# Shaping a minibinder against a bacterial cupin

The starting design was a 63-residue minibinder with two helices and a C-terminal loop, set against a bacterial cupin domain protein. All structures and binding changes here were computed predictions, and none was checked by experiment.

Target: MPFIDIENMTPIEPLPGCRLRTPYGENLMLSHVDMDEGAAIPTHDHPHEQGGIVLKGKLELTIDGEARILEAGQMYIIPPNTPHKAVAVDGPAVALDVFSPVREDYAEAFNKYIPAD

Starting binder: GNYTIDFEGIKSLTDAIDTYNEIKRLKKEGNIEDYERLLKEFLQYFERYAEKNGKTPSFLSLI

Modelled complex:
């Protein structure tokens, strides 16, 4: 189904204050992340290349030790296996991330917790 | 209560989701004391994991 009704998709919440909706295709995963004010995703890495854009609010993103506060419309690319962390600052934040290849663990969670049509 | 959760058993994204759902159920059931304690322990587990390993588990790289 090529058109995605993100607003009617039930999110998963692996950590307090972080809600994810991760529809995916063959080679790309879209990850819509809704973060409460002050929600933080600790330093991590993954082999998947990641690009993203802040949709709402402000996100303090630290990539390989360099921190920036990003506002709506600002974008980032995180190379494979690059340490990064994120914090929603000065209110809640929303970001859209794209992963390639598809994150298989996130695809598994999407299939398990999101009802099929 | 002395409700306990084995955080060392969290090996995947679905384990983390299920564990946090289990903690949230305690609040929904009125067990506020265990809820507050276990929520703090849940977050502290990943903080300690990150301190020990230099990063959180890759399945929690939510952004």
């Amino acid at each position: 189904m090529p058109f995605i009704d993100i607003e009617n998709m039930t999110p998963i919440e692996p950590l307090p204050g972080c809600r994810l909706r991760t529809p995916y295709g063959e080679n790309l995963m879209l990850s819509h992340v809704d973060m409460d004010e002050g929600a933080a995703i600790p330093t991590h890495d993954h082999p998947h290349e990641q690009g993203g854009i802040v949709l709402k609010g402000k996100l303090e993103l630290t990539i390989d030790g360099e921190a920036r506060i990003l506002e709506a419309g600002q974008m980032y690319i995180i190379p494979p296996n690059t340490p990064h962390k994120a914090v929603a600052v000065d209110g809640p934040a929303v970001a859209l991330d794209v992963f390639s290849p598809v994150r298989e663990d996130y695809a598994e969670a999407f299939n398990k917790y999101i009802p099929a049509d | 209560g002395n409700y306990t959760i084995d955080f060392e058993g969290i090996k995947s994204l679905t384990d983390a989701i299920d564990t946090y759902n289990e903690i949230k159920r305690l609040k929904k059931e009125g067990n506020i004391e265990d809820y507050e304690r276990l929520l703090k322990e849940f977050l502290q587990y990943f903080e300690r994991y990150a301190e020990k390993n230099g990063k959180t588990p890759s399945f929690l790289s939510l952004i």

The binder's first helix lay across the target's I12–P16 loop and the helix bearing Y106 and Y113. Its second helix met target L15 and P16. Its terminal loop ran along target P42–D45 and placed L62 and I63 among mostly nonpolar side chains. Below, changed residues always belong to the binder.

## The terminal loop and target L15 and P42

L60→Q was predicted to weaken binding. Leucine had rested against target L15, whereas the mutant had no reliable pose. A polar amide probably made a poor partner for that nonpolar surface.

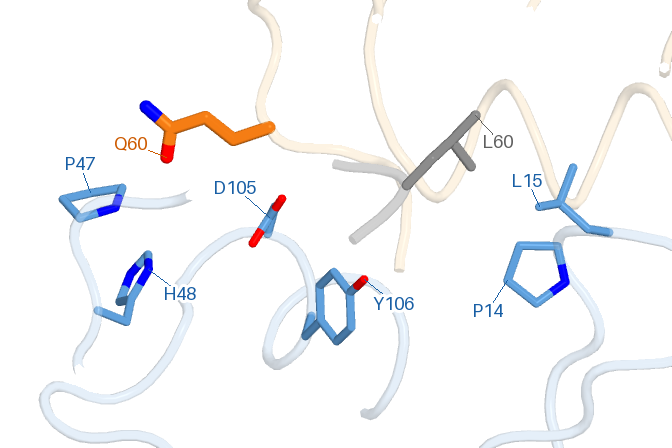
L60→Q overlaid on the earlier pose near target P14, L15 and Y106, with the old side chain gray, the new one orange and target residues blue. Dashes in these pictures mark polar contacts in a single prediction; a bond that most other predictions lack is treated as absent in the text.

T56→M improved predicted binding and became the running best. Methionine kept the contact with target P42 and the backbone hydrogen bond to T43, giving up threonine's side-chain bond. Binder S61 traded its side-chain bond to target R103 for one to the D45 backbone, and binder I63 reached target V33 and M35. The benefit may have come from the loop settling differently.

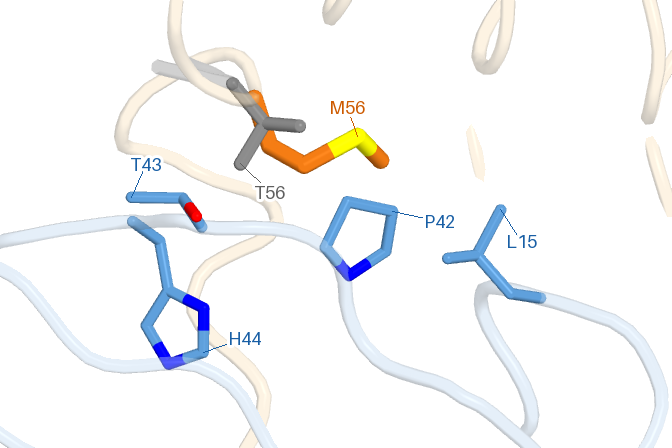
T56→M beside target P42, T43 and H44.

## The first helix and target P14

With I17→Y, predicted binding was reduced. Tyrosine still touched target I12 and Y113 but met E13 instead of P14. Binder T14 also lost target A109, and binder L62 lost Y106, suggesting that the larger ring disturbed the surrounding fit.

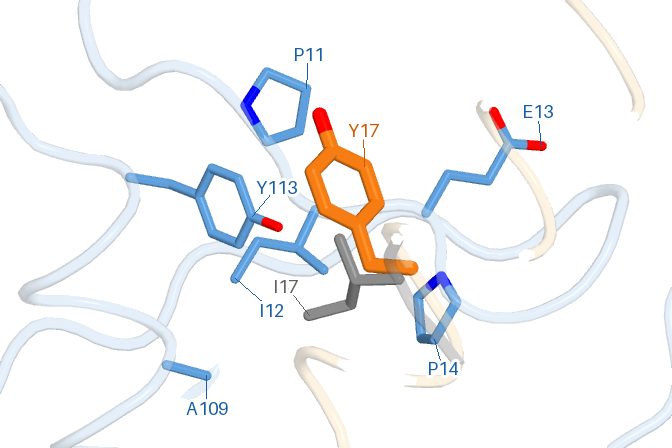
I17→Y among target I12, E13, P14 and Y113.

## The terminal loop from its pocket to target D45

L62→T was predicted to weaken binding greatly. Leucine had touched target P14, L15, L20, I41 and Y106, of which threonine kept only L20 and Y106. Binder F59's bond to Y106 and I63's contact with target M35 also disappeared. A short, polar side chain probably underfilled this pocket.

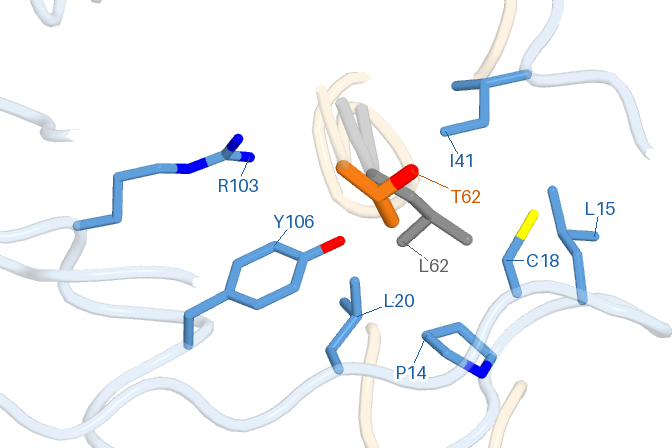
L62→T amid target P14, L15, L20, I41 and Y106.

L62→K was also predicted to impair binding severely, and no dependable pose emerged. Lysine had the length that threonine lacked, but burying a charge among leucine's nonpolar neighbours was likely costly.

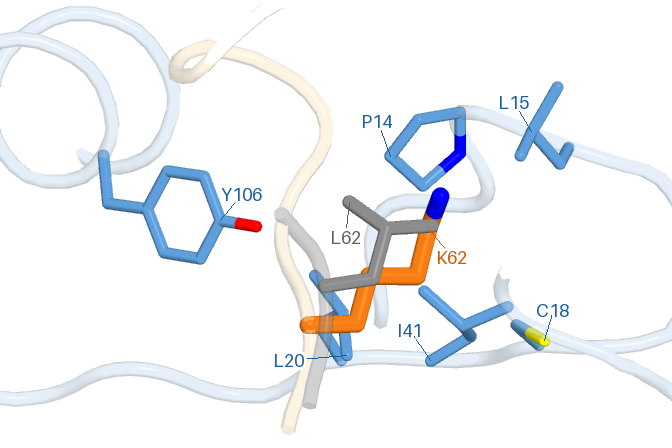
L62→K near target L15, L20, I41 and Y106.

Predicted binding fell sharply with K55→P. Lysine had formed a salt bridge with target D45, and the mutant could not be placed with confidence. Proline removed the charge and restricted the backbone, and either could have mattered.

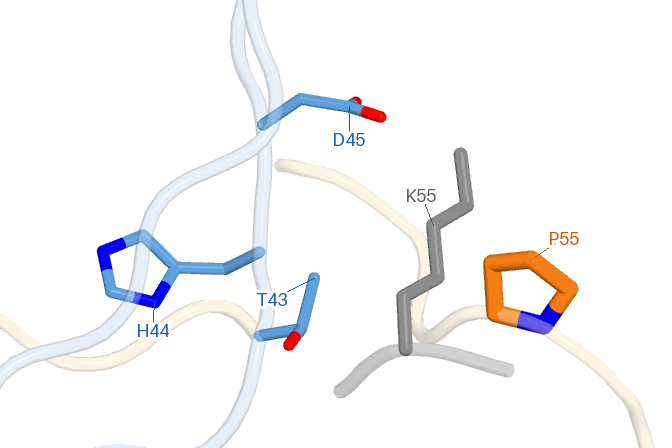
K55→P overlaid on the earlier pose beside target T43, H44 and D45.

## The first helix and target E13

Y20→H was predicted to strengthen binding greatly and was carried forward. Tyrosine had leaned on target E13, L15 and P16. Histidine gave up L15 but added a hydrogen bond to the E13 backbone. Binder A16 gained target P14 and binder A50 gained P42, while binder F46 lost L15. The smaller ring plausibly supplied a well-placed donor and let the helices sit closer.

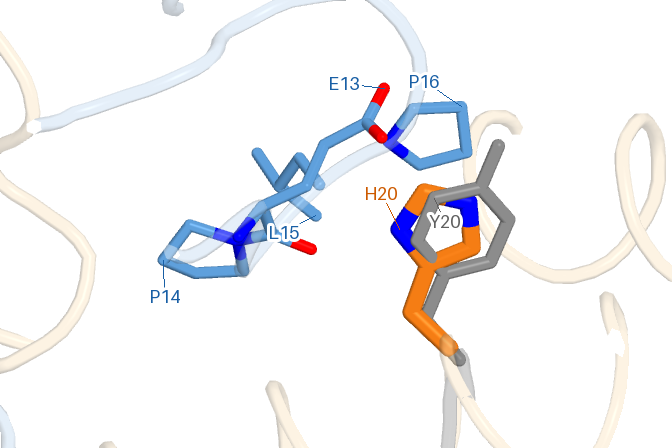
Y20→H beside target E13, L15 and P16.

## The rim near target H46

S58→Q left predicted binding essentially unchanged and was not kept. Serine had only grazed target D45 and R103. Glutamine reached H46, but that contact appeared to add little.

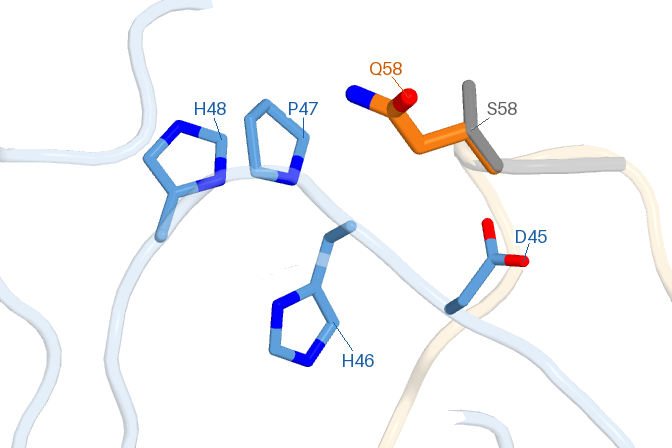
S58→Q near target D45, H46 and P47.

## Around target L15 and P16

L43→F was predicted to impair binding. Leucine had sat against target P16, while phenylalanine merely brushed P16 and A40. Binder A50 lost target P42 and binder K55 lost T43, so the ring may have displaced the second helix.

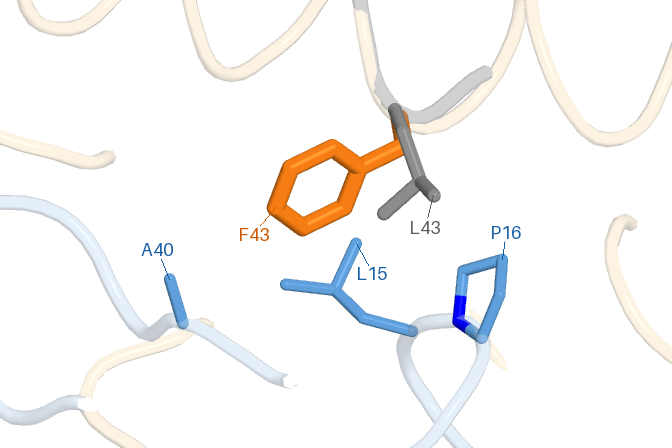
L43→F near target L15, P16 and A40.

For L60→F, predicted binding was much reduced. Phenylalanine kept target L15 and added P14, and binder F46 and M56 also reached L15. However, binder A16, F42 and A50 lost target P14, L15 and P42, respectively. Together with the glutamine mutant, this suggested that position 60 needed leucine's size as well as its nonpolar character.

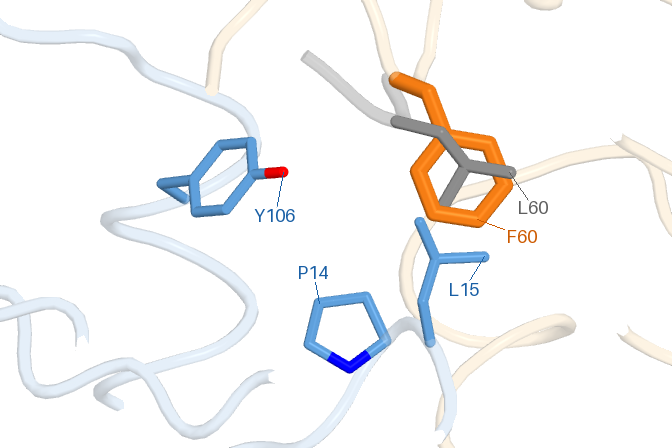
L60→F beside target P14, L15 and Y106.

F42→Y was predicted to strengthen binding, giving a new running best that also carried M56 and H20. The ring stayed against target L15 and P16, and its added hydroxyl bonded to the P14 backbone. The gain probably came from satisfying a backbone carbonyl without sacrificing packing.

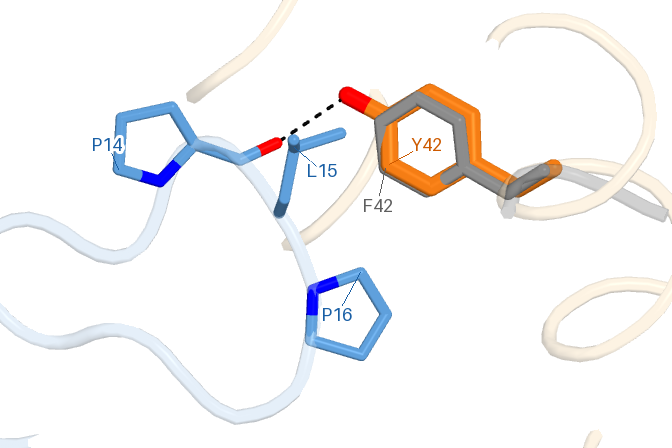
F42→Y beside target P14, L15 and P16.

## The terminal loop along target D45 and Y106

S58→Q, tried on this running best, again made no appreciable difference to predicted binding and was set aside. A marginal contact with target R103 gave way to one with H46, as expected of a tolerant rim position.

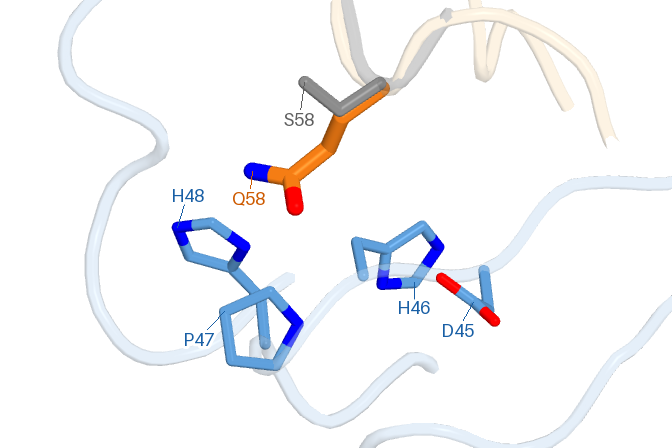
S58→Q near target D45, H46 and H48.

K55→L was predicted to weaken binding severely. Lysine had lain along target T43 and D45, pairing with the latter's charge, and the mutant had no trustworthy pose. Leucine lacks proline's backbone restriction, so the lost salt bridge was the simplest explanation for both mutants.

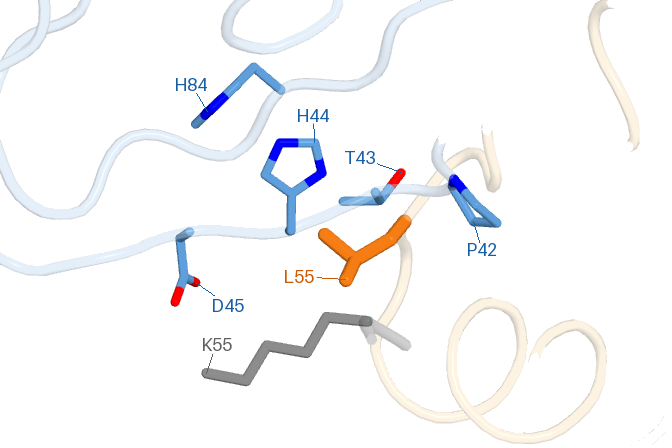
K55→L overlaid on the earlier pose near target T43, H44 and D45.

F59→N greatly reduced predicted binding. Phenylalanine had bonded to target Y106 through its backbone, whereas asparagine made no stable target contact. Neighbouring contacts shifted, with binder L60 losing target L15 and L62 losing C18. The ring may have braced the binder's own loop, although the contacts did not establish this.

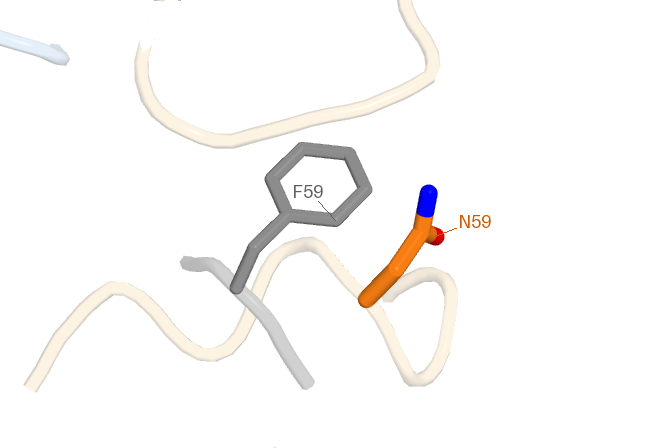
F59→N with the old binder overlaid on the new pose and no target residue close enough to draw.

## The two helices and their approach to the target

Y42→R was predicted to impair binding greatly. Tyrosine had covered target L15 and P16 while bonding to P14, but arginine yielded no reliable pose. Although it can donate hydrogen bonds, its flexible, charged side chain probably could not replace an aromatic ring here.

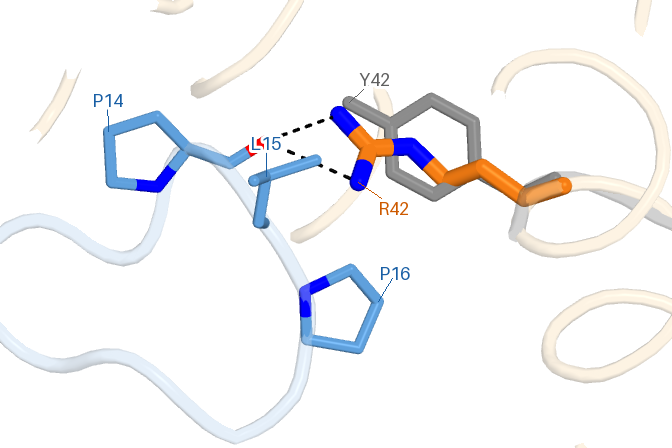
Y42→R beside target P14, L15 and P16.

Predicted binding was about the same with S12→T, which was not retained. Neither residue, just ahead of the first helix, made a lasting target contact.

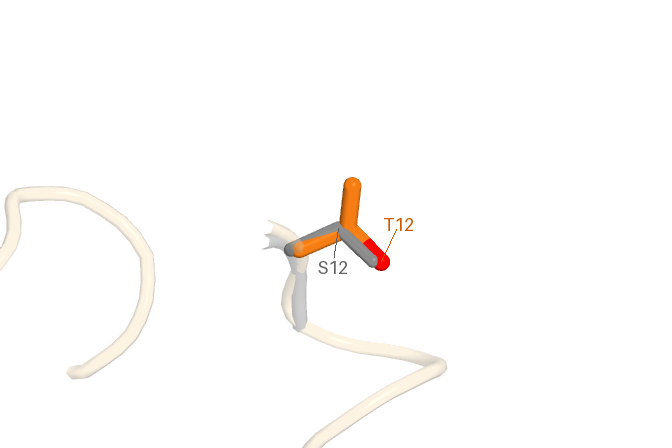
S12→T, with no target residue close enough to draw.

## The pocket around the C-terminus

L62→I was predicted to weaken binding. Isoleucine kept target P14, L15, C18, L20 and I41 but lost Y106, as did the backbone of binder S61. The penalty was milder than with threonine or lysine, suggesting that the pocket favored nonpolar residues and, among those tried, leucine's branching.

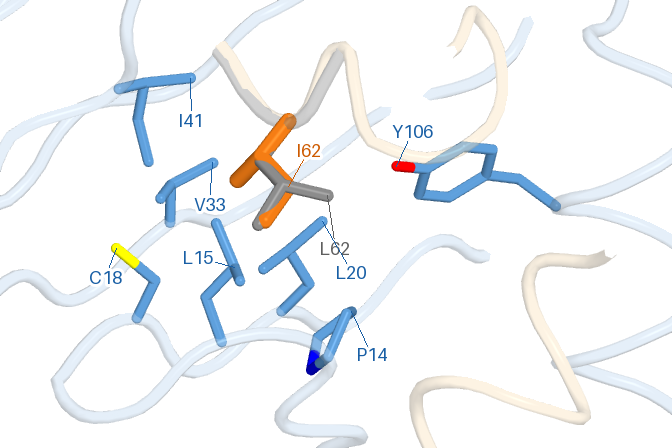
L62→I amid target P14, L15, C18, L20, I41 and Y106.

With I63→Y, predicted binding was reduced. Tyrosine kept target V33, I41 and L59, reached further to residues including A95 and D97, and formed hydrogen bonds with Q50 and Y76. Yet it lost M35 and the backbone bond to H84. Binder L62 also lost target C18 and L20, and binder F59 lost Y106. The extra reach seemed to come at the expense of the loop's seating.

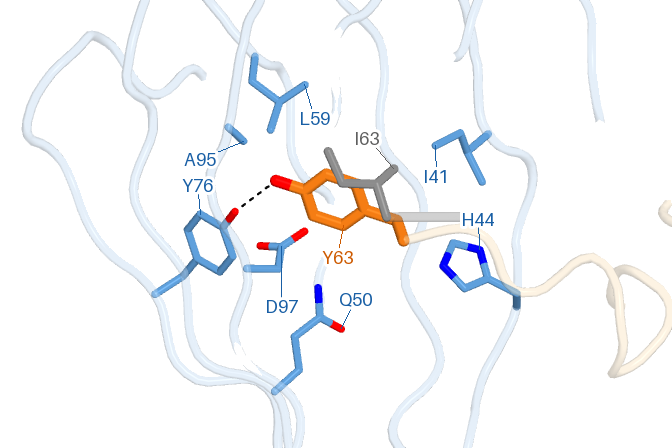
I63→Y among target I41, H44, Q50, L59, Y76 and D97.

## The first helix and target Y113

D18→L was predicted to impair binding. Aspartate had accepted a hydrogen bond from target Y113, while leucine made no persistent contact. Losing that polar partner was the likely cause.

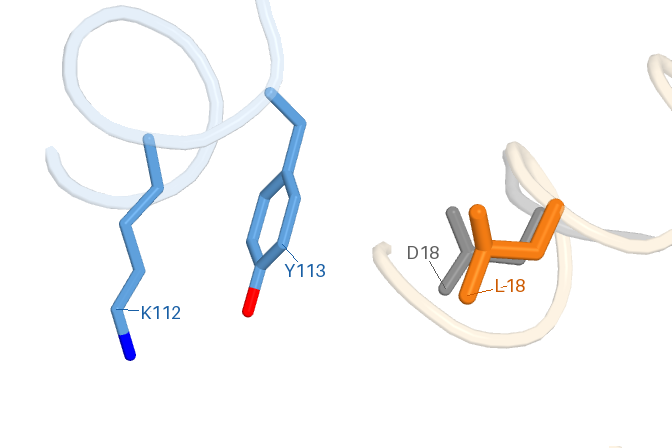
D18→L near target K112 and Y113.

## What the target favored

The best design overall combined Y20→H, F42→Y and T56→M. It had a confidently modelled interface and was predicted to bind far better than the start.

Final binder: GNYTIDFEGIKSLTDAIDTHNEIKRLKKEGNIEDYERLLKEYLQYFERYAEKNGKMPSFLSLI

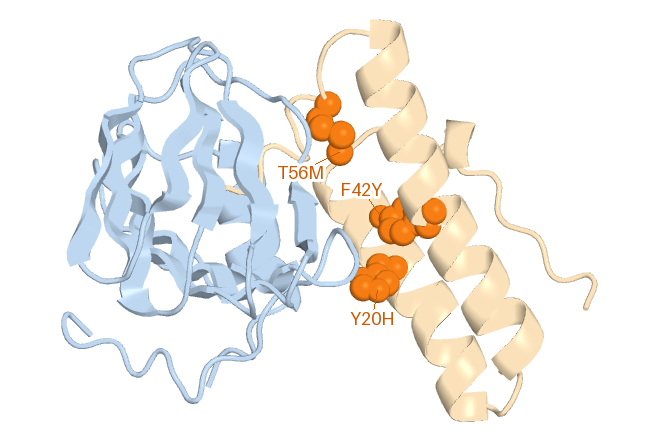
The final complex, with the target pale blue, the binder pale orange and the changed side chains as orange spheres.

The predictions favored snug aliphatic side chains at the core: binder L62 in the pocket around target L20, I41 and Y106, with I63 beside it, L60 against target L15, I17 against P14 and L43 against P16. Binder M56 suited target P42, and F59 was preferred to asparagine, perhaps as support for the loop.

Around that core, the predictions favored precisely placed polar groups. Binder H20 and Y42 combined ring packing with hydrogen bonds to the backbone of target E13 and P14, binder K55 paired with target D45, and binder D18 bonded to target Y113. Binder positions 12 and 58 tolerated the changes tried.

The changes to avoid, on these predictions, were aromatic rings at binder positions 17, 43, 60 and 63, polar or charged replacements at 60 and 62, arginine at 42, and removal of the polar partners at 18 and 55. Extra contacts were a poor guide when they unseated neighbouring residues.